# Designing a minibinder for a 4VR domain protein

The target is a 4-vinyl reductase (4VR) domain-containing protein from Thermoprotei. Its binding site is mostly helical, mixing aromatic and aliphatic side chains with polar and charged ones.

Target sequence: MFTKPLAIRHKDEFLTKIEESIYSWRKKYYEEIQLSHPPRPIAGTLRYEDFLALSRPFFSSIDESDTFYVNLYRSIEFSSLKSHLASKVVVMHKAGYDLGSQMVESGVIKSLDDALLALPLYRIGLLDVITEKLDYMKLNIYECISCYGIPNINRTLCDFEAGVLQGILTKLYGSCTIHEKYCFGTGYSFCGFEAFFE

Starting minibinder, 76 residues: MTEEQIRKLAKQANDFIVSVMADDEDRDIAEEMTEDRIFDILDAPDNGEDNDDEVLELLNAVNKAKLKRLIRELAQ

All structures and binding effects described here come from computation, so none should be taken as a laboratory result. Each step mutates the parent, meaning the best design so far, and is compared with it. Mutations always refer to the binder.

## 1. L56M and V62I

In the binder's fourth helix, Leu56 rests on target Val91, Lys94 and Ala95, and Val62 on target Leu72. What do L56M and V62I do?

Computed binding holds about level, and the parent stays. Met56 keeps the same partners and Ile62 adds target Tyr73, suggesting that both positions tolerate similar hydrophobic residues.

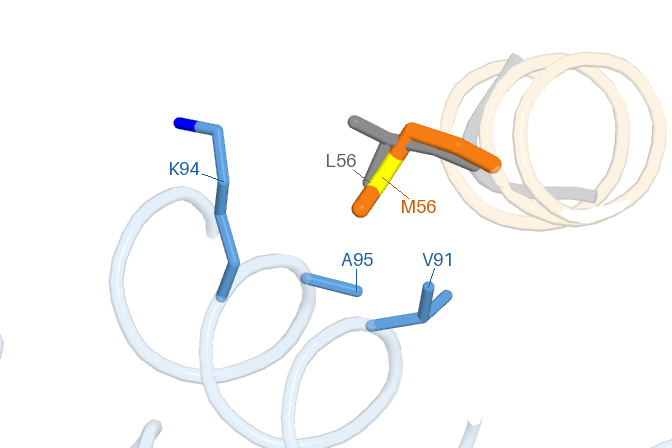
L56M beside target Val91, Lys94 and Ala95, with the old side chain gray, the new one orange and target residues blue. Dashes in these pictures mark polar contacts in a single prediction; the text counts only contacts that most of the models share.

## 2. A13R

Binder Ala13, in the first helix, lies against target Phe68. How does A13R fare?

Predicted affinity decreases sharply, and the mutation is dropped. The binder cannot be placed reliably, so its new contacts are unknown. A long, charged arginine may not fit this space.

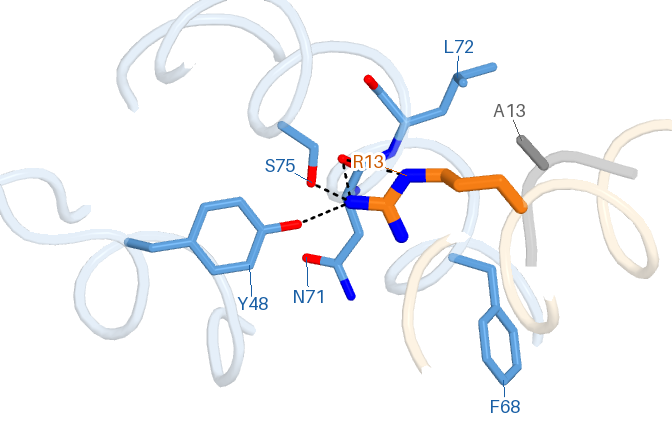
A13R near target Phe68, Asn71 and Leu72, with the old binder overlaid on the new pose.

## 3. N63Y and K66L

Binder Asn63 hydrogen-bonds to target Tyr73 and touches Leu99 and Phe160, while binder Lys66 lies along target Tyr69 and Tyr122. What follows from N63Y with K66L?

The pair is predicted to weaken binding greatly and is discarded. Both new residues pack against the target, but the bond to Tyr73 disappears and the binder shifts. Extra bulk or lost polarity could be responsible.

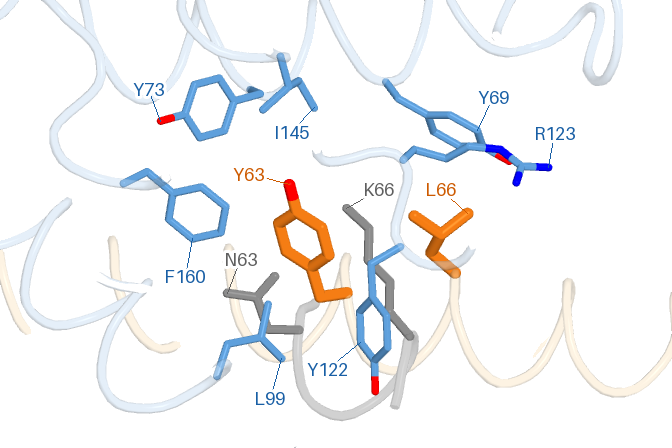
N63Y and K66L among target Tyr69, Tyr73, Leu99, Tyr122 and Phe160.

## 4. N60E

Binder Asn60, in the fourth helix, only grazes target Ala95 and Asp98. Does N60E matter?

Computed binding goes down, so asparagine stays. Glu60 sits close to target Asp98, and their negative charges probably repel.

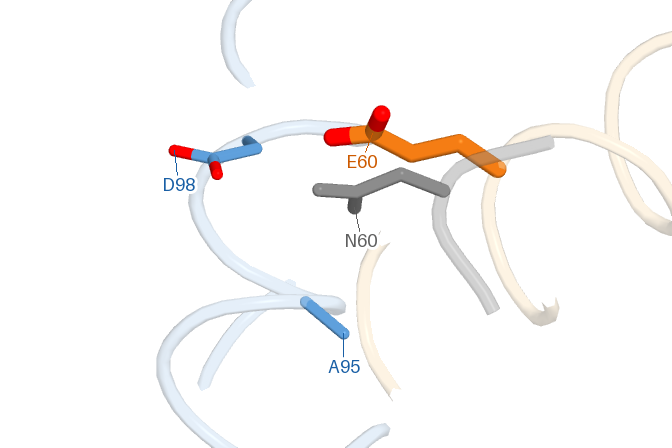
N60E next to target Ala95 and Asp98.

## 5. M1V

At the binder's N-terminus, Met1 touches target Tyr48 and Ser75. What is the effect of M1V?

Predicted affinity hardly moves, and the parent is retained. Val1 reaches Tyr48 but not Ser75, so the latter contact seems dispensable.

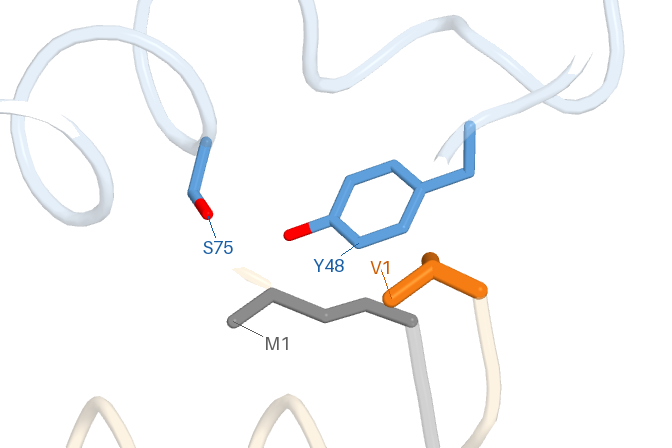
M1V with target Tyr48 and Ser75.

## 6. G48T, N63V and K66I

Binder Gly48 sits in a loop without a steady partner, while Asn63 and Lys66 meet the target's tyrosines. What happens with G48T, N63V and K66I?

This set is expected to hurt binding badly and is rejected. No dependable bound arrangement emerges. As in step 3, replacing Asn63 and Lys66 may be costly, though the loop mutation could contribute.

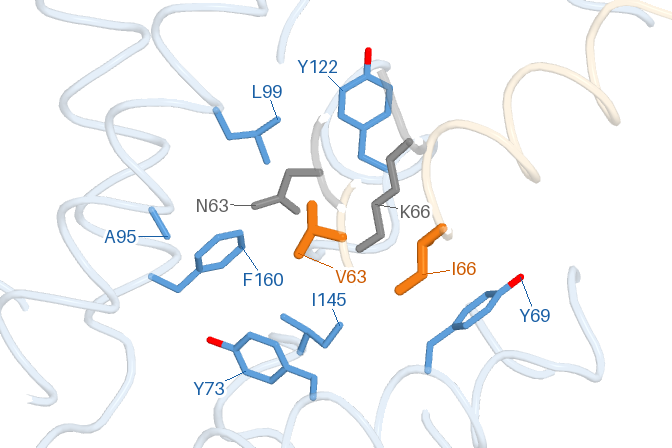
N63V and K66I near target Tyr69, Tyr73 and Tyr122.

## 7. K66R and L70F

Binder Lys66 contacts target Tyr69 and Tyr122; one turn along, Leu70 contacts target Val108, Leu121 and Tyr122. How do K66R and L70F compare?

Computed binding is about the same, leaving the parent in place. Arg66 hydrogen-bonds to the target's Tyr73 and Tyr122 backbone, while Phe70 loses target Val108. A gain and a loss may cancel, or both mutations may be neutral.

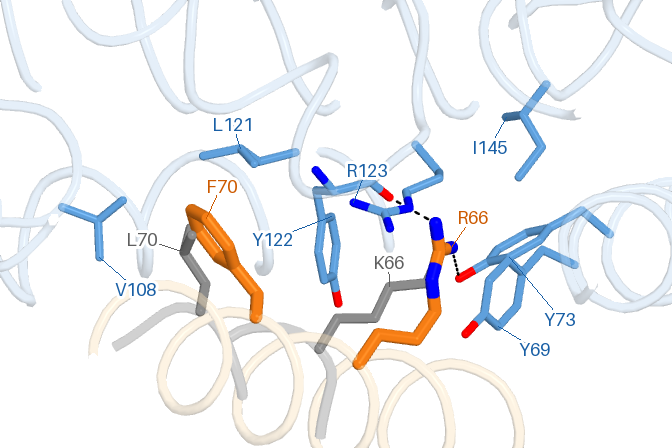
K66R and L70F beside target Tyr73, Val108, Leu121 and Tyr122.

## 8. V55Q and N63Y

In the fourth helix, binder Val55 sits against target Ile76 and Val91, and binder Asn63 bonds to target Tyr73. What comes of V55Q with N63Y?

They are predicted to diminish binding severely, and neither is kept. The modelled placement is too uncertain to read. Glutamine may suit the hydrophobic patch poorly, and Tyr63 is again suspect, but neither is tested alone.

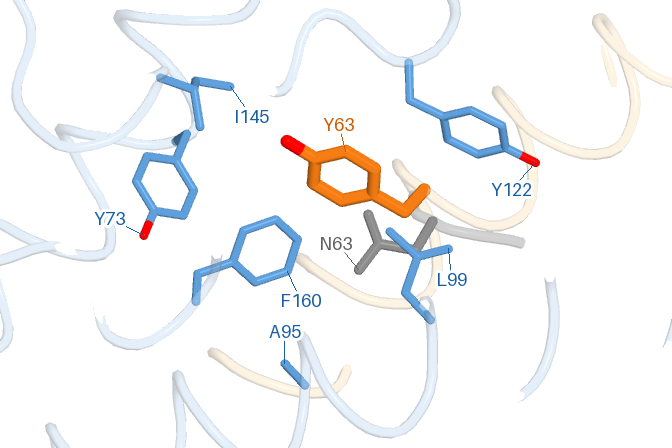
N63Y among target Tyr73, Leu99, Tyr122 and Phe160.

## 9. N60R, I71Q and E73K

Along the binder's fourth helix, Asn60 brushes target Asp98, Ile71 touches target Val108, and Glu73 touches target Ile8. What do N60R, I71Q and E73K achieve?

Predicted affinity is essentially unchanged, so the parent stands. Arg60 forms a salt bridge with target Asp98, while Gln71 and Lys73 scarcely reach the target. Lost packing may offset the new charge pair.

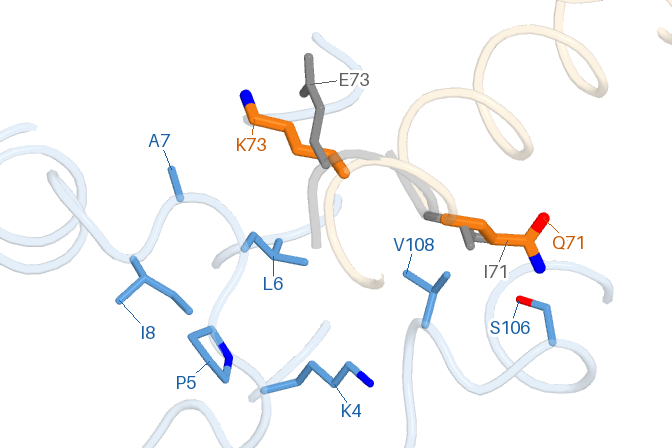
E73K and I71Q near target Leu6, Ile8, Ser106 and Val108.

## 10. L9H and K66R

Binder Leu9, in the first helix, touches target Asn71, and binder Lys66 lies on target Tyr69 and Tyr122. What results from L9H with K66R?

The pair is predicted to strengthen binding and becomes the parent. His9 hydrogen-bonds to target Tyr48, and Arg66 to the target's Tyr73 and Tyr122 backbone. These bonds plausibly help, although this step cannot divide the credit.

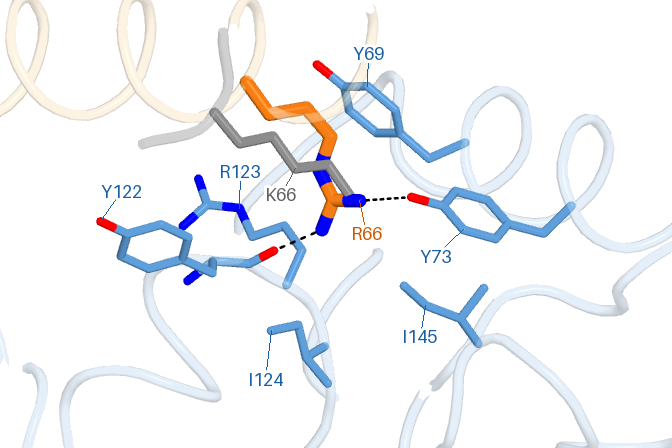
K66R beside target Tyr69, Tyr73 and Tyr122.

## 11. P45L

In the third helix, binder Pro45 touches target Ser79 and makes a backbone hydrogen bond to target Ser83. Where does P45L lead?

Computed binding goes up, and the mutation is carried forward. Leu45 nestles against target Ile76, Ser79 and Lys88. Its longer hydrophobic side chain probably fills space that proline leaves open.

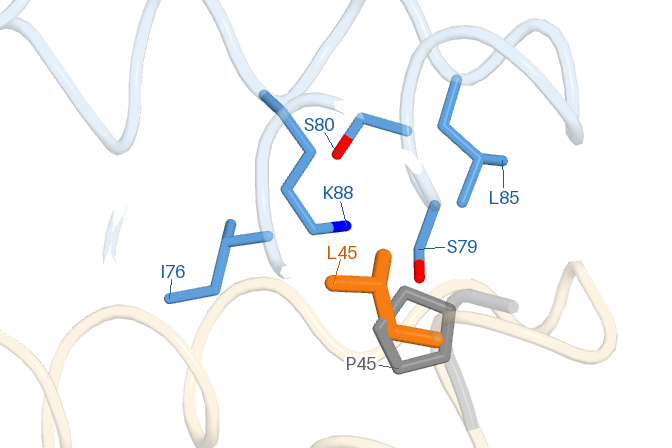
P45L with target Ile76, Ser79 and Lys88.

## 12. H9L, A13S and E73R

In the current parent, His9 bonds to target Tyr48, Ala13 touches target Leu72, and Glu73 touches target Pro5. How do H9L, A13S and E73R fare?

Predicted affinity increases, making this the new parent. Leu9 touches target Asn71, Ser13 makes only glancing contact, and Arg73 has no steady partner, which hardly explains the gain. A new salt bridge from binder Arg66 to target Asp66 may contribute. The histidine's hydrogen bond appears unnecessary.

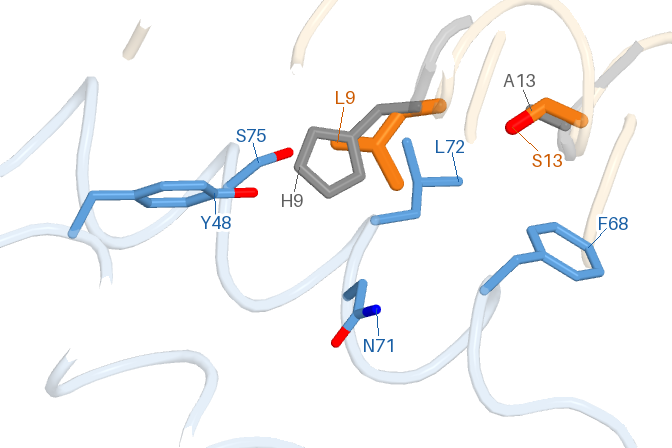
H9L and A13S near target Tyr48, Phe68, Asn71 and Leu72.

## 13. Q5I, L59S and R69K

Binder Gln5 touches target Tyr48; binder Leu59 sits among target Tyr73, Ile76 and Ala95; binder Arg69 pairs with target Asp66. What do Q5I, L59S and R69K do?

Computed binding goes down steeply, and the set is dropped. Ile5 keeps its partner, but Ser59 hardly reaches the hydrophobic patch, and target Asp66 loses its salt bridges to the binder. Either loss could explain the fall.

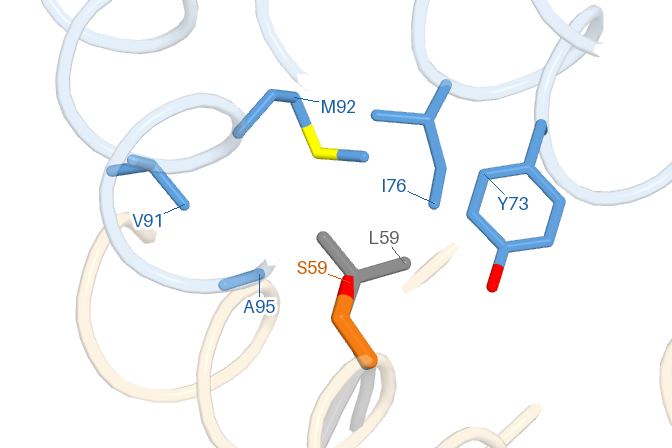
L59S facing target Tyr73, Ile76, Met92 and Ala95.

## 14. G48M

The binder's loop residue Gly48 skims target Ser83 and Leu85. What does G48M change?

It is expected to hurt binding, so glycine remains. Met48 lies against target Lys82 and Ser83, but binder Asp46 loses its hydrogen bond to target Ser79, and binder Leu42 leaves target Leu72. The loop may need glycine's flexibility.

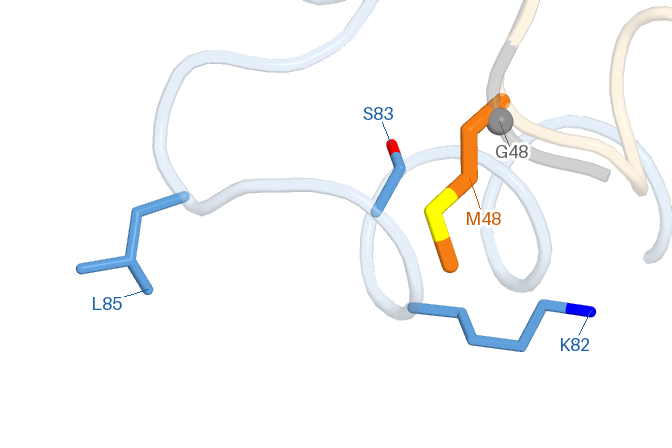
G48M beside target Lys82, Ser83 and Leu85.

## 15. L45P and R66K

Binder Leu45 contacts target Ile76, Ser79 and Lys88, while binder Arg66 engages target Asp66, Tyr69 and Tyr122. What if L45P and R66K restore the starting residues?

Predicted affinity decreases greatly, and the parent stays. Pro45 keeps only target Ser79, and Lys66, though still positive, makes no salt bridge to target Asp66. Shorter reach probably matters at both positions.

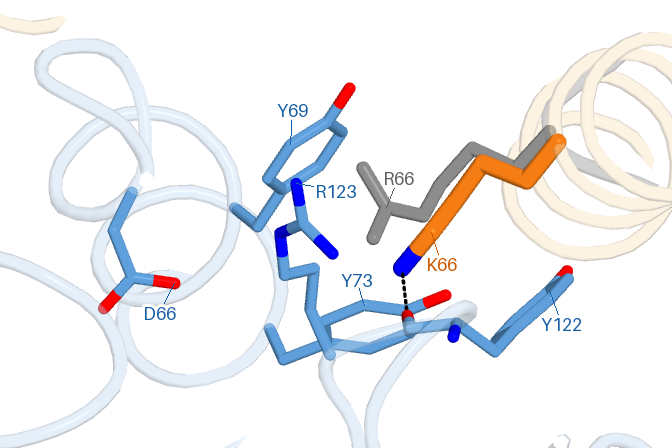
R66K with target Asp66, Tyr69 and Tyr122.

## 16. R66P and L70V

Binder Arg66 bridges to target Asp66 beside the tyrosines, and binder Leu70 rests on target Leu121 and Tyr122. How does R66P with L70V turn out?

The pair is predicted to weaken binding substantially and is rejected. Val70 keeps its partners, but Pro66 touches only target Tyr122. Proline removes the salt bridge and may distort the helix, making it the likelier cause.

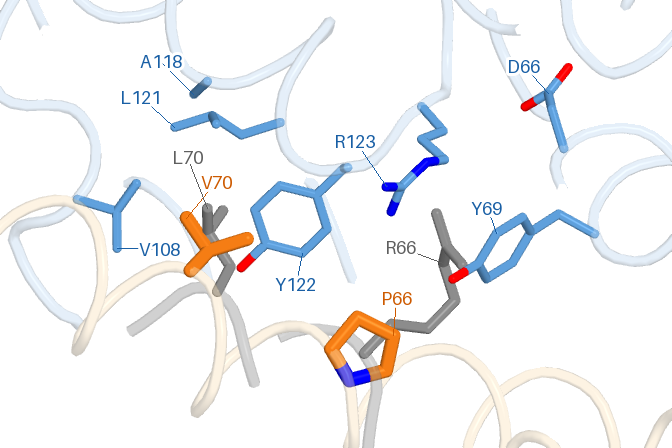
R66P and L70V near target Asp66, Tyr69, Leu121 and Tyr122.

## The final design

The best design comes from step 12: MTEEQIRKLAKQSNDFIVSVMADDEDRDIAEEMTEDRIFDILDALDNGEDNDDEVLELLNAVNKARLKRLIRRLAQ

It carries A13S, P45L, K66R and E73R. Its predicted binding is far stronger than the starting design's, and its interface is modelled with confidence.

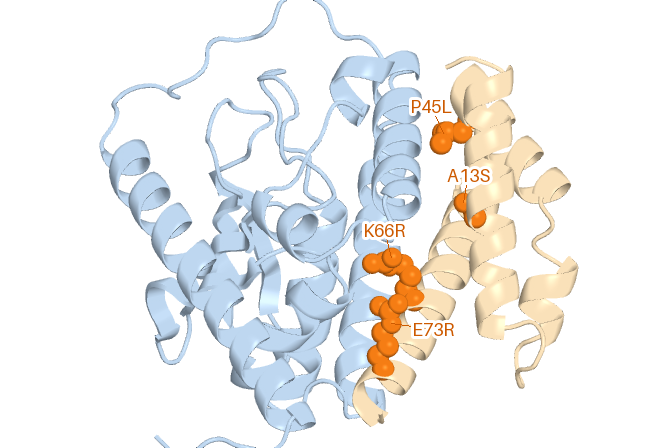
The final complex, with the target pale blue, the binder pale orange and side chains that differ from the start as orange spheres.

## What this target wants from a binder

The predictions favor a hydrophobic face on the binder's fourth helix. Val55, Leu56, Leu59 and Val62 cover the target's Leu72, Tyr73, Ile76, Val91 and Ala95, with similar residues tolerated at 56 and 62. Binder Leu45 extends this packing and is the only improvement isolated by a single mutation.

Near the target's tyrosines, they favor a compact, hydrogen-bonding asparagine at binder position 63 and an arginine at 66, which joins binder Arg69 in pairing with target Asp66. Elsewhere, binder Asp46, Asp50 and Asp52 complement target Lys82 and Lys88, though no step tests these aspartates.

The predictions also favor a small residue at binder position 13 and glycine at 48, and they disfavor a negative charge at 60. Combined mutations argue, less directly, against polar residues at 55 or 59, tyrosine or valine at 63, and aliphatic residues or proline at 66.